# Editing a minibinder against small ribosomal subunit protein uS11

The target was small ribosomal subunit protein uS11.

Target sequence: MAKPTKGKAPRRARRNISAGRAYVHASYNNTIVTITDLDGNSVAWSSGGTIGYKGSKKGTPYAAQLAAADAVKKAQQTFGMNIVDVIVRGSGSGREQAIRAIQASGIEVKSIMDDTPVPHNGCRPKKKFRA

Starting binder sequence: PILYELVEKVINAKDEELMDYVKMFYDEYKKASPEEKLEVEKYVDNMPDGFLIQLLIVSIDYGMTLEQIENMVELYLNQ

The two are predicted to dock like this:
Amino acid sequence: MAKPTKGKAPRRARRNISAGRAYVHASYNNTIVTITDLDGNSVAWSSGGTIGYKGSKKGTPYAAQLAAADAVKKAQQTFGMNIVDVIVRGSGSGREQAIRAIQASGIEVKSIMDDTPVPHNGCRPKKKFRA
Amino acid sequence: PILYELVEKVINAKDEELMDYVKMFYDEYKKASPEEKLEVEKYVDNMPDGFLIQLLIVSIDYGMTLEQIENMVELYLNQ
């Protein structure tokens, strides 16, 4: 079947994105998983809310598991992504379950880094001199 | 505060207005103090329709450029 194209040809899976980053933002009330390419452009996402949870249930471990699996599945199926670096922010209860779901998706996890912002962007690099 | 107003505008925007409000939100969010950013994030976390704004906030905090944000919004609109 010929799909209509208007300046945007359908391709046999977008194969120029085999590696990327998976950003896990785990707040108390929600977990958001965003998949990007290595240039930082988003290619897929999911969250507890987009899976169908409401309120604080969006931040539960199970909602996080589903959101992470959904986001990675989209990146794998649409772009052929097979390797990610995982970047984690926040301390919500879904944080570890989201990481585990990414690992269980069959995608290769090259690294996991906690990039939770700390005030030292404005402030505390010399902790030993402050003590 | 301007950020809360922009949150509401983004959530309620029609497709043709959305990118303009996103750009305004991006500019104002980057200027905001750390305390104001925290308050806006909490406000948005509790909203039933706040997913795009949550996505914007985390993306800006990860250091995405305006162009990367624009590409993200285009992808969002195509879903």
């Amino acid at each position: 079947m010929a799909k209509p194209t208007k300046g945007k040809a359908p391709r046999r899976a977008r194969r120029n994105i085999s590696a990327g980053r998976a950003y896990v933002h785990a707040s108390y009330n929600n977990t958001i998983v965003t998949i990007t390419d290595l240039d930082g452009n988003s290619v897929a996402w999911s969250s507890g809310g987009t899976i169908g949870y409401k309120g604080s249930k969006k931040g539960t471990p199970y909602a996080a598991q589903l959101a992470a699996a959904d986001a990675v599945k989209k990146a794998q199926q649409t772009f052929g992504m097979n390797i990610v670096d995982v970047i984690v922010r926040g301390s919500g209860s879904g944080r570890e379950q989201a990481i585990r779901a990414i690992q269980a998706s069959g995608i290769e996890v090259k690294s996991i880094m906690d990039d939770t912002p700390v005030p030292h962007n404005g402030c505390r690099p010399k902790k030993k001199f402050r003590a | 505060p301007i950020l809360y107003e922009l949150v509401e505008k983004v959530i309620n925007a029609k497709d043709e207005e959305l990118m303009d409000y996103v750009k305004m939100f991006y500019d104002e969010y980057k200027k905001a103090s750390p305390e104001e950013k925290l308050e806006v994030e909490k406000y948005v976390d509790n909203m039933p329709d706040g997913f795009l704004i949550q996505l914007l906030i985390v993306s800006i905090d990860y250091g995405m450029t305006l162009e990367q944000i624009e590409n993200m919004v285009e992808l969002y609109l195509n879903q």

Nothing here was measured experimentally; all structures and effects on binding are computational predictions.

## 1. V58->T + Y62->T

The mutant V58->T + Y62->T was a poorer predicted binder than the starting design, which remained the baseline. Binder T58 lay against target H25, as the valine had, but T62 touched only target Y23, whereas the tyrosine had also reached R89. The binder shifted, gaining hydrogen bonds to target Y28 and N29 while losing contacts with N41 and V43. Threonine may have been too short to replace the ring at 62, although neither edit was tested alone.

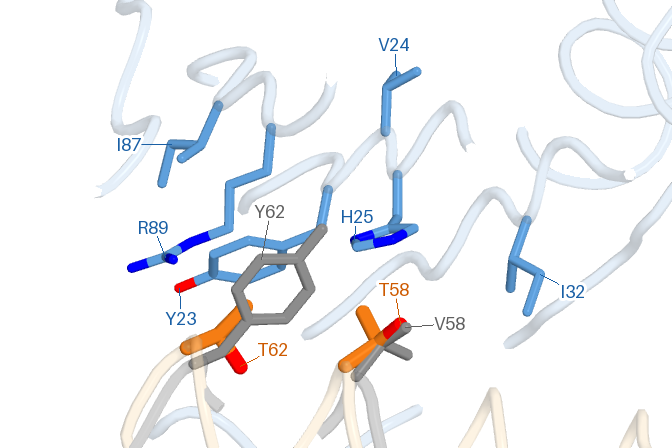
V58->T + Y62->T near target Y23, H25 and R89, with old side chains in gray, new ones in orange and target residues in blue. Throughout, dashed lines are the polar contacts of just the one model drawn; a bond that most other predictions lack is treated as absent in the text.

## 2. L75->F

Predicted affinity decreased with L75->F, and the baseline kept its leucine. From binder helix 5, both side chains rested against target V43 and W45. The larger ring found no new partner, but the contacts did not explain why it fared worse.

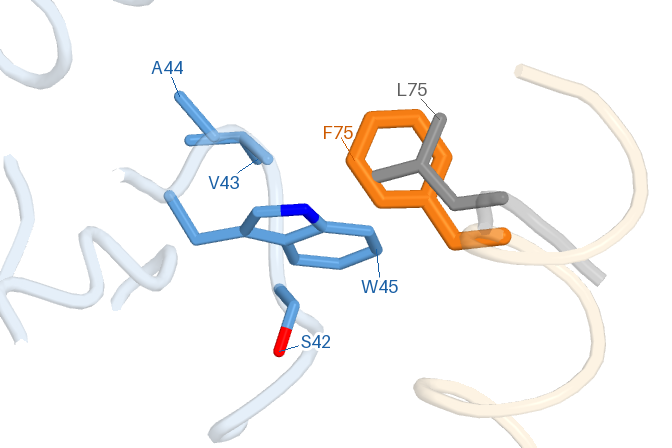
L75->F beside target S42, V43, A44 and W45.

## 3. N46->Q + Q68->T

N46->Q + Q68->T gave a far poorer predicted binder and was discarded. In the baseline, binder N46 hydrogen-bonded to target N29, while binder Q68 bonded to the backbone of target D39 and lay against G40. The mutant could not be placed reliably on the target, so its contacts were unknown. Hydrogen bonds depend on distance and angle, and lengthening one side chain or shortening the other may have disrupted them.

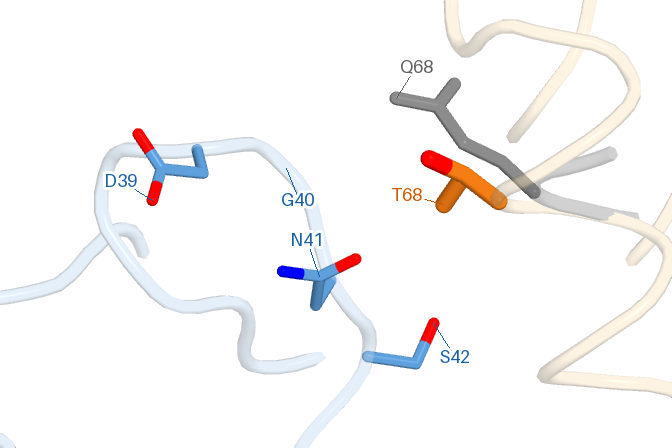
Q68->T beside target D39, G40, N41 and S42.

## 4. V58->S + Y62->F

With V58->S + Y62->F, predicted affinity increased, and the mutant became the baseline. In binder helix 4, S58 stayed against target H25 and added a hydrogen bond that valine's side chain could not make. Binder F62 retained target Y23 and R89 and also reached V24, H25, I87 and V88. Nearby, binder D61 settled against target R89, and binder M64 against target Y23. Removing the tyrosine hydroxyl plausibly let the ring sit closer to the target's strands, though the credit belonged to the pair.

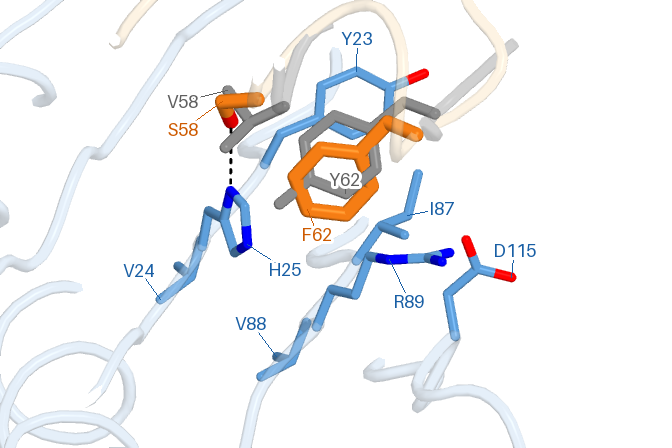
V58->S + Y62->F with target Y23, V24, H25, I87, V88 and R89.

## 5. Q68->Y + N71->Q

Predicted affinity decreased sharply for Q68->Y + N71->Q, so neither edit was kept. Binder Y68 lay across target T36, G40 and S42 but lacked glutamine's hydrogen bond to the D39 backbone. Binder Q71 still touched target N41 without bonding to it. Further along helix 5, binder M72 and L75 lost target S42 and V43, respectively. The ring's broader contact apparently could not make up for these losses.

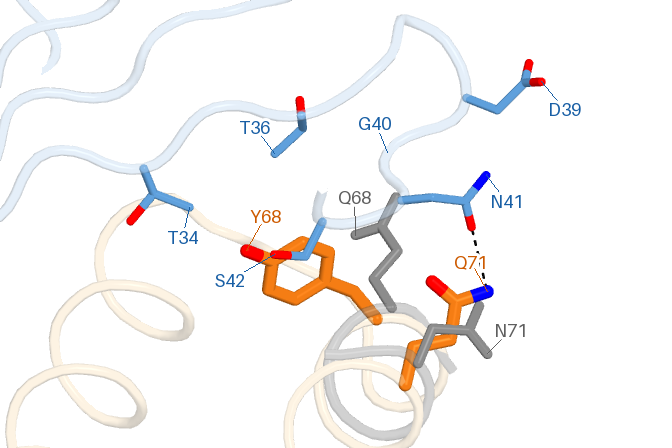
Q68->Y + N71->Q near target T36, D39, G40, N41 and S42.

## 6. L38->E + M72->E

L38->E + M72->E left predicted affinity about the same, and the baseline stood. Binder position 38 had no lasting target contact with either residue. Binder E72 preserved methionine's contacts with target S42 and W45 and added a hydrogen bond to S42. That bond may only have repaid the cost of drawing a carboxylate away from water.

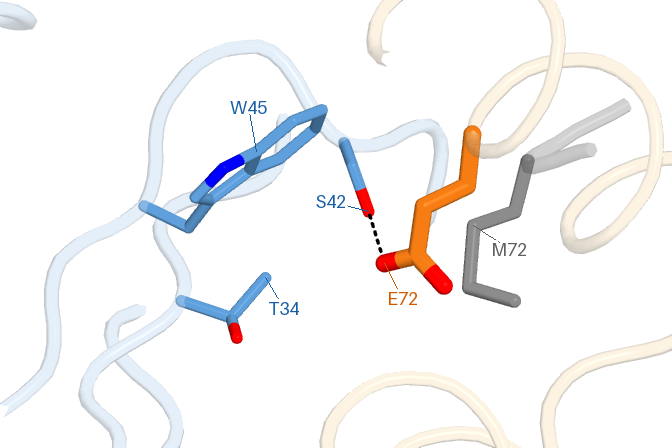
M72->E with target T34, S42 and W45.

## 7. F51->L + L55->I

The pair F51->L + L55->I made a poorer predicted binder and was dropped. Binder F51 had covered target W45, S47 and T50, which leucine merely grazed. Binder I55 maintained the contact with target W45. Looser packing at 51 was a plausible cause, although isoleucine's different branching could also have mattered.

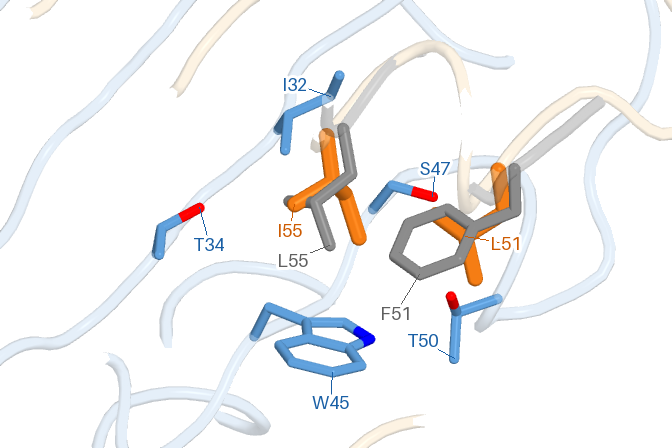
F51->L + L55->I near target I32, W45, S47 and T50.

## 8. K42->M + N71->D

K42->M + N71->D was a comparable predicted binder and did not replace the baseline. Neither lysine nor methionine at binder position 42, in helix 3, engaged the target consistently. Binder D71 only brushed target N41, where asparagine had packed and formed a hydrogen bond. This suggested that the bond contributed little, unless the other edit masked its loss.

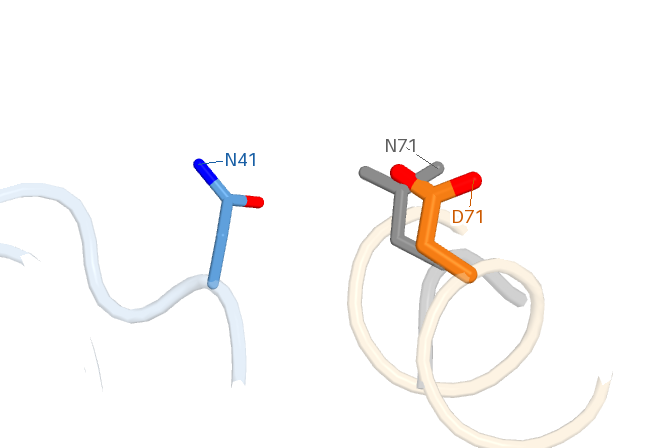
N71->D next to target N41.

## 9. F51->D

The single edit F51->D produced a better predicted binder, which became the baseline. The phenylalanine had rested on target W45, S47 and T50. Aspartate instead hydrogen-bonded to target N30, S47 and the G49 backbone, and formed a salt bridge with target K58. This site evidently suited a carboxylate, offering hydrogen-bond donors and a positive charge that the ring had left unused.

Elsewhere, binder D45 gained bonds to the backbone of target Y28 and N29, and binder L55 reached target I32. The improvement came even though binder S58 lost its bond to target H25, and binder M72 and L75 lost touch with target W45.

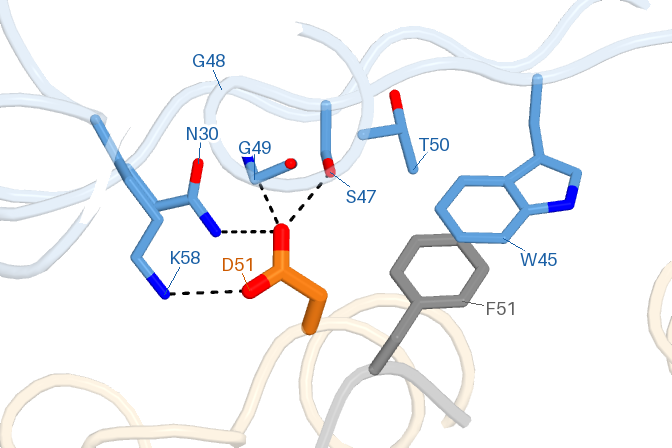
F51->D among target N30, W45, S47, G49, T50 and K58.

## 10. S59->M + M64->F

Predicted affinity increased with S59->M + M64->F, and both edits were carried forward. Binder S59 had made no lasting target contact, and methionine only skimmed target S42. In the following binder loop, F64 held the existing contact with target Y23 and extended to T36 and G40. The broad, rigid ring seemed the likelier contributor, but no mutant separated the edits.

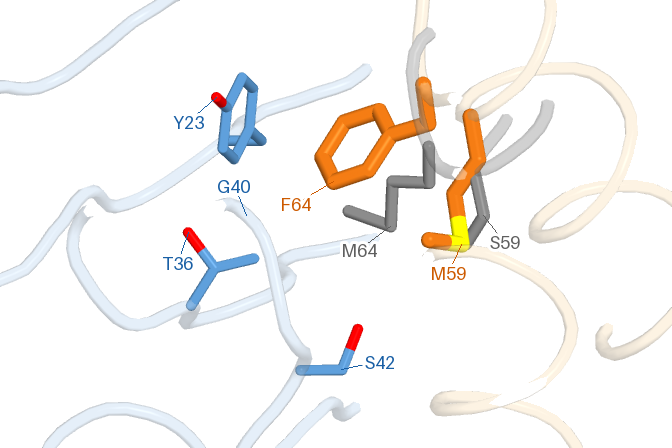
S59->M + M64->F with target Y23, T36, G40 and S42.

## 11. S58->L + D61->W

S58->L + D61->W was a much poorer predicted binder than the new baseline and was set aside. Binder L58 touched target R89 as well as H25. Binder W61 lay against target R89 and P117, but the backbone hydrogen bond from position 61 to target R89 disappeared. Binder F62 also lost target V24 and V88. The added bulk may have unseated that ring, outweighing a new salt bridge between binder E41 and target R89.

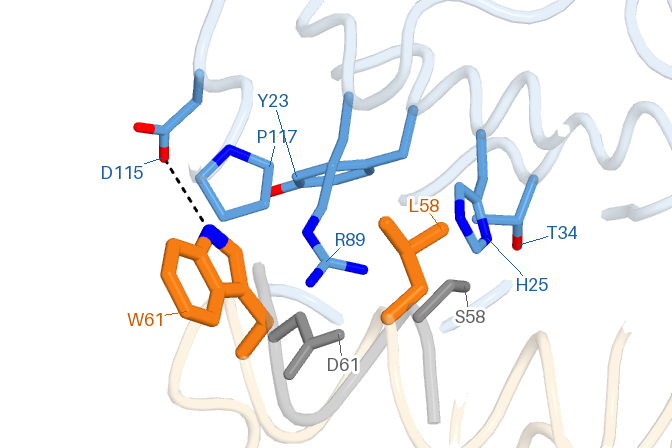
S58->L + D61->W near target H25, R89 and P117.

## 12. D51->F + F62->T

A large decrease in predicted affinity followed D51->F + F62->T, leaving the baseline in place. Binder F51 returned to target W45, S47 and T50, giving up aspartate's hydrogen bonds and salt bridge. Binder T62 kept only target Y23 from the wide patch that phenylalanine had covered. Both edits probably hurt, in line with mutants 9 and 1, but their shares could not be separated.

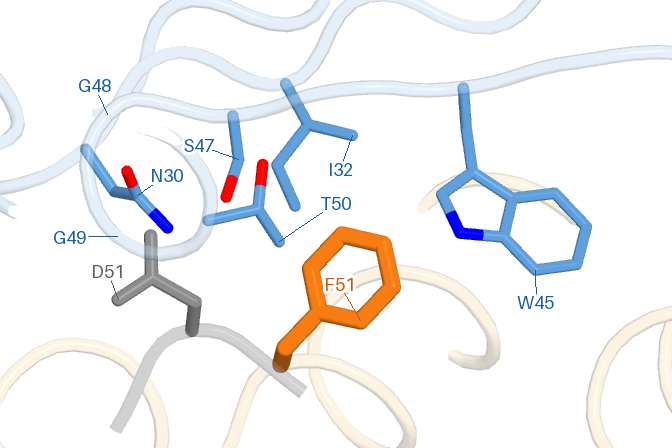
D51->F among target N30, W45, S47, G49 and T50.

## 13. D51->T + S58->I

D51->T + S58->I yielded a far poorer predicted binder and was not retained. Binder T51 touched target W45 but made none of aspartate's bonds to N30, S47, G49 or K58, suggesting that a small neutral hydroxyl could not stand in for the carboxylate. Binder I58 added target I32 to its H25 contact. As in mutant 11, a larger residue at 58 coincided with binder F62 losing target V24 and V88.

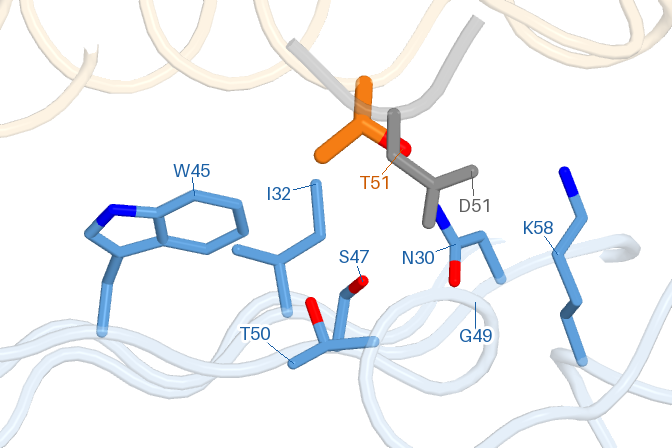
D51->T with target N30, W45, S47, G49 and K58.

## 14. L55->V

Predicted affinity decreased with L55->V, so leucine stayed. From helix 4, binder L55 spanned target I32, T34 and W45. Valine, shorter by a carbon, retained target I32 and W45 but lost T34. The site therefore seemed to need reach as well as hydrophobicity.

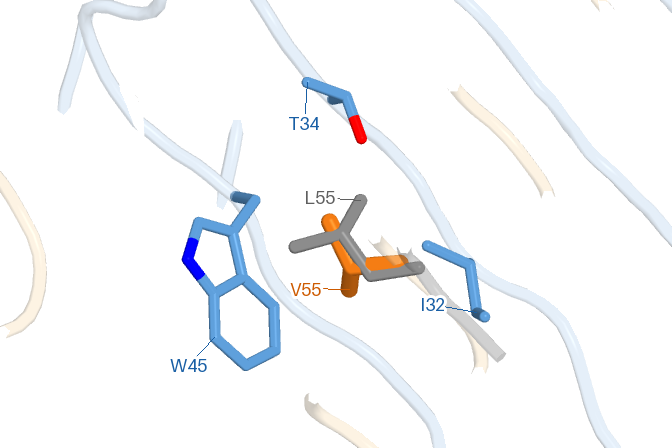
L55->V against target I32, T34 and W45.

## 15. L55->Y

L55->Y made a much poorer predicted binder and was rejected. Tyrosine kept leucine's contacts with target T34 and W45 and hydrogen-bonded to S42, but it lost I32. Binder N71 also stopped packing against target N41. Together with the valine result, this suggested a site that fitted leucine's shape, where an extra hydrogen bond did not offset a worse fit.

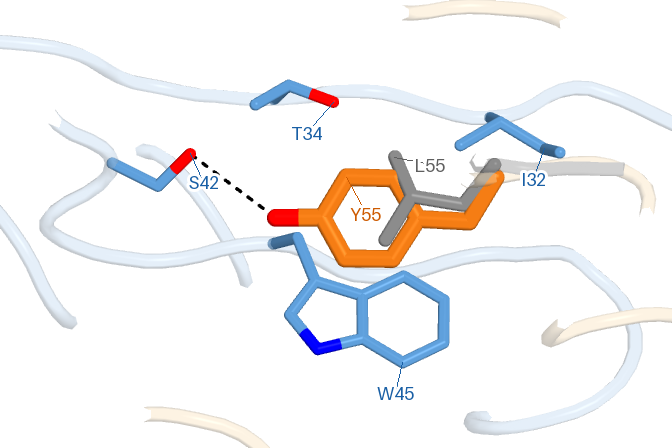
L55->Y near target I32, T34, S42 and W45.

## 16. Q54->M

With Q54->M, predicted affinity was essentially unchanged, and the baseline retained glutamine. Binder Q54 had hydrogen-bonded to target N30 and leaned on I32. Methionine gave up the bond but touched target H25 and S27 as well as I32, while binder E41 gained a hydrogen bond to target H25. The gains and the loss appeared to balance.

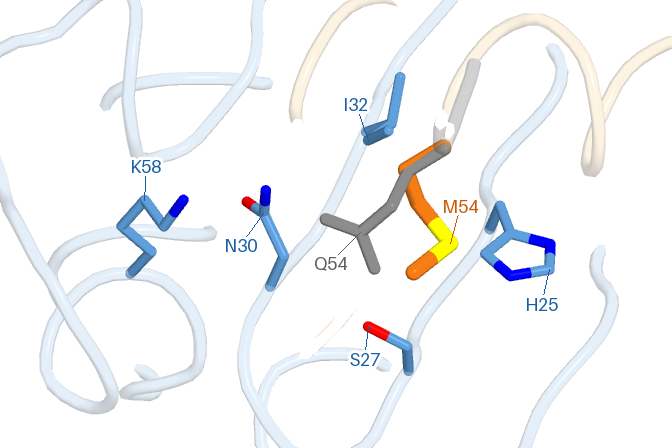
Q54->M with target H25, S27, N30 and I32.

## 17. N46->A + N71->S

The mutant N46->A + N71->S was a poorer predicted binder and went no further. Binder A46 scarcely reached target N29, to which asparagine had hydrogen-bonded, and neighboring binder D45 lost its bond to the target Y28 backbone. Binder S71 still met target N41 but lacked asparagine's bond to the S42 backbone. Mutant 8 had tolerated an edit at 71, hinting that position 46 mattered more, though that was on an earlier baseline.

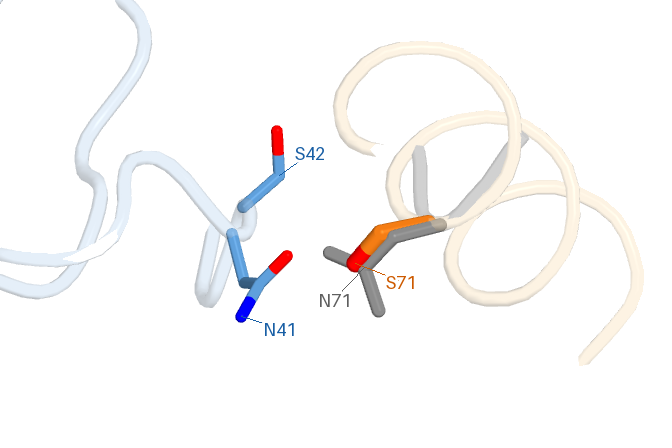
N71->S beside target N41 and S42.

## 18. L55->V + Q68->S

Predicted affinity decreased steeply with L55->V + Q68->S, and the baseline held. Binder V55 again lost target T34. Binder S68 bonded to the backbone of target G40, whereas glutamine had reached that of D39. Among other rearrangements, binder F62 lost target V24 and V88. Because L55->V alone had cost less, shortening Q68 probably added to the damage.

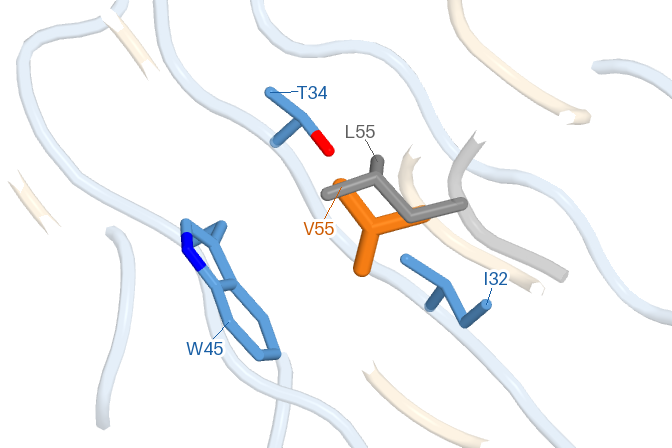
L55->V with target I32, T34 and W45.

## What uS11 wants from a binder

The best design overall was mutant 10, a far better predicted binder than the start, with a confidently modelled interface. It carried F51->D + V58->S + S59->M + Y62->F + M64->F.

Final binder sequence: PILYELVEKVINAKDEELMDYVKMFYDEYKKASPEEKLEVEKYVDNMPDGDLIQLLISMIDFGFTLEQIENMVELYLNQ

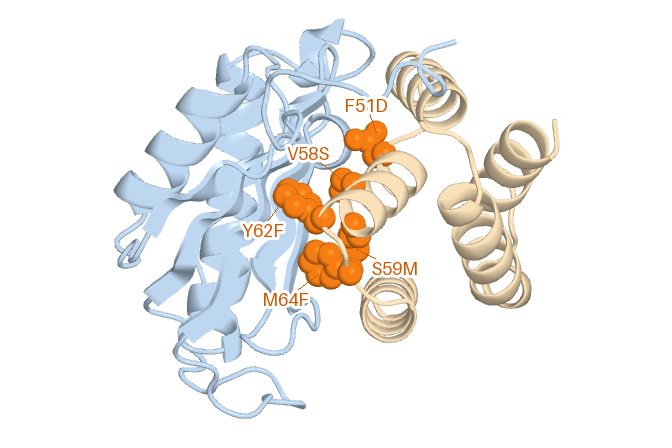
The whole final complex, with the target in pale blue, the binder in pale orange and side chains that differ from the start as orange spheres.

The predictions favored an interface built around binder helix 4. Single edits gave the clearest support for aspartate at 51, facing target N30, S47, G49 and K58, and leucine at 55, spanning target I32, T34 and W45. Paired edits pointed to a small serine at 58 beside target H25, phenylalanine at 62 on the strands bearing target Y23 and R89, and phenylalanine at loop position 64.

On the flanking helices, the predictions favored keeping the amides of binder N46 and Q68, which hydrogen-bonded to target loops. Binder positions 54 and 72 each tolerated a change of chemistry.

Edits to avoid in the binder included removing the charge at 51, valine or tyrosine at 55, and phenylalanine at 75. Paired edits also argued against bulk at 58 and 61, threonine at 62, and replacing Q68. An added contact or hydrogen bond did not reliably raise predicted affinity, especially when existing contacts were lost along the way.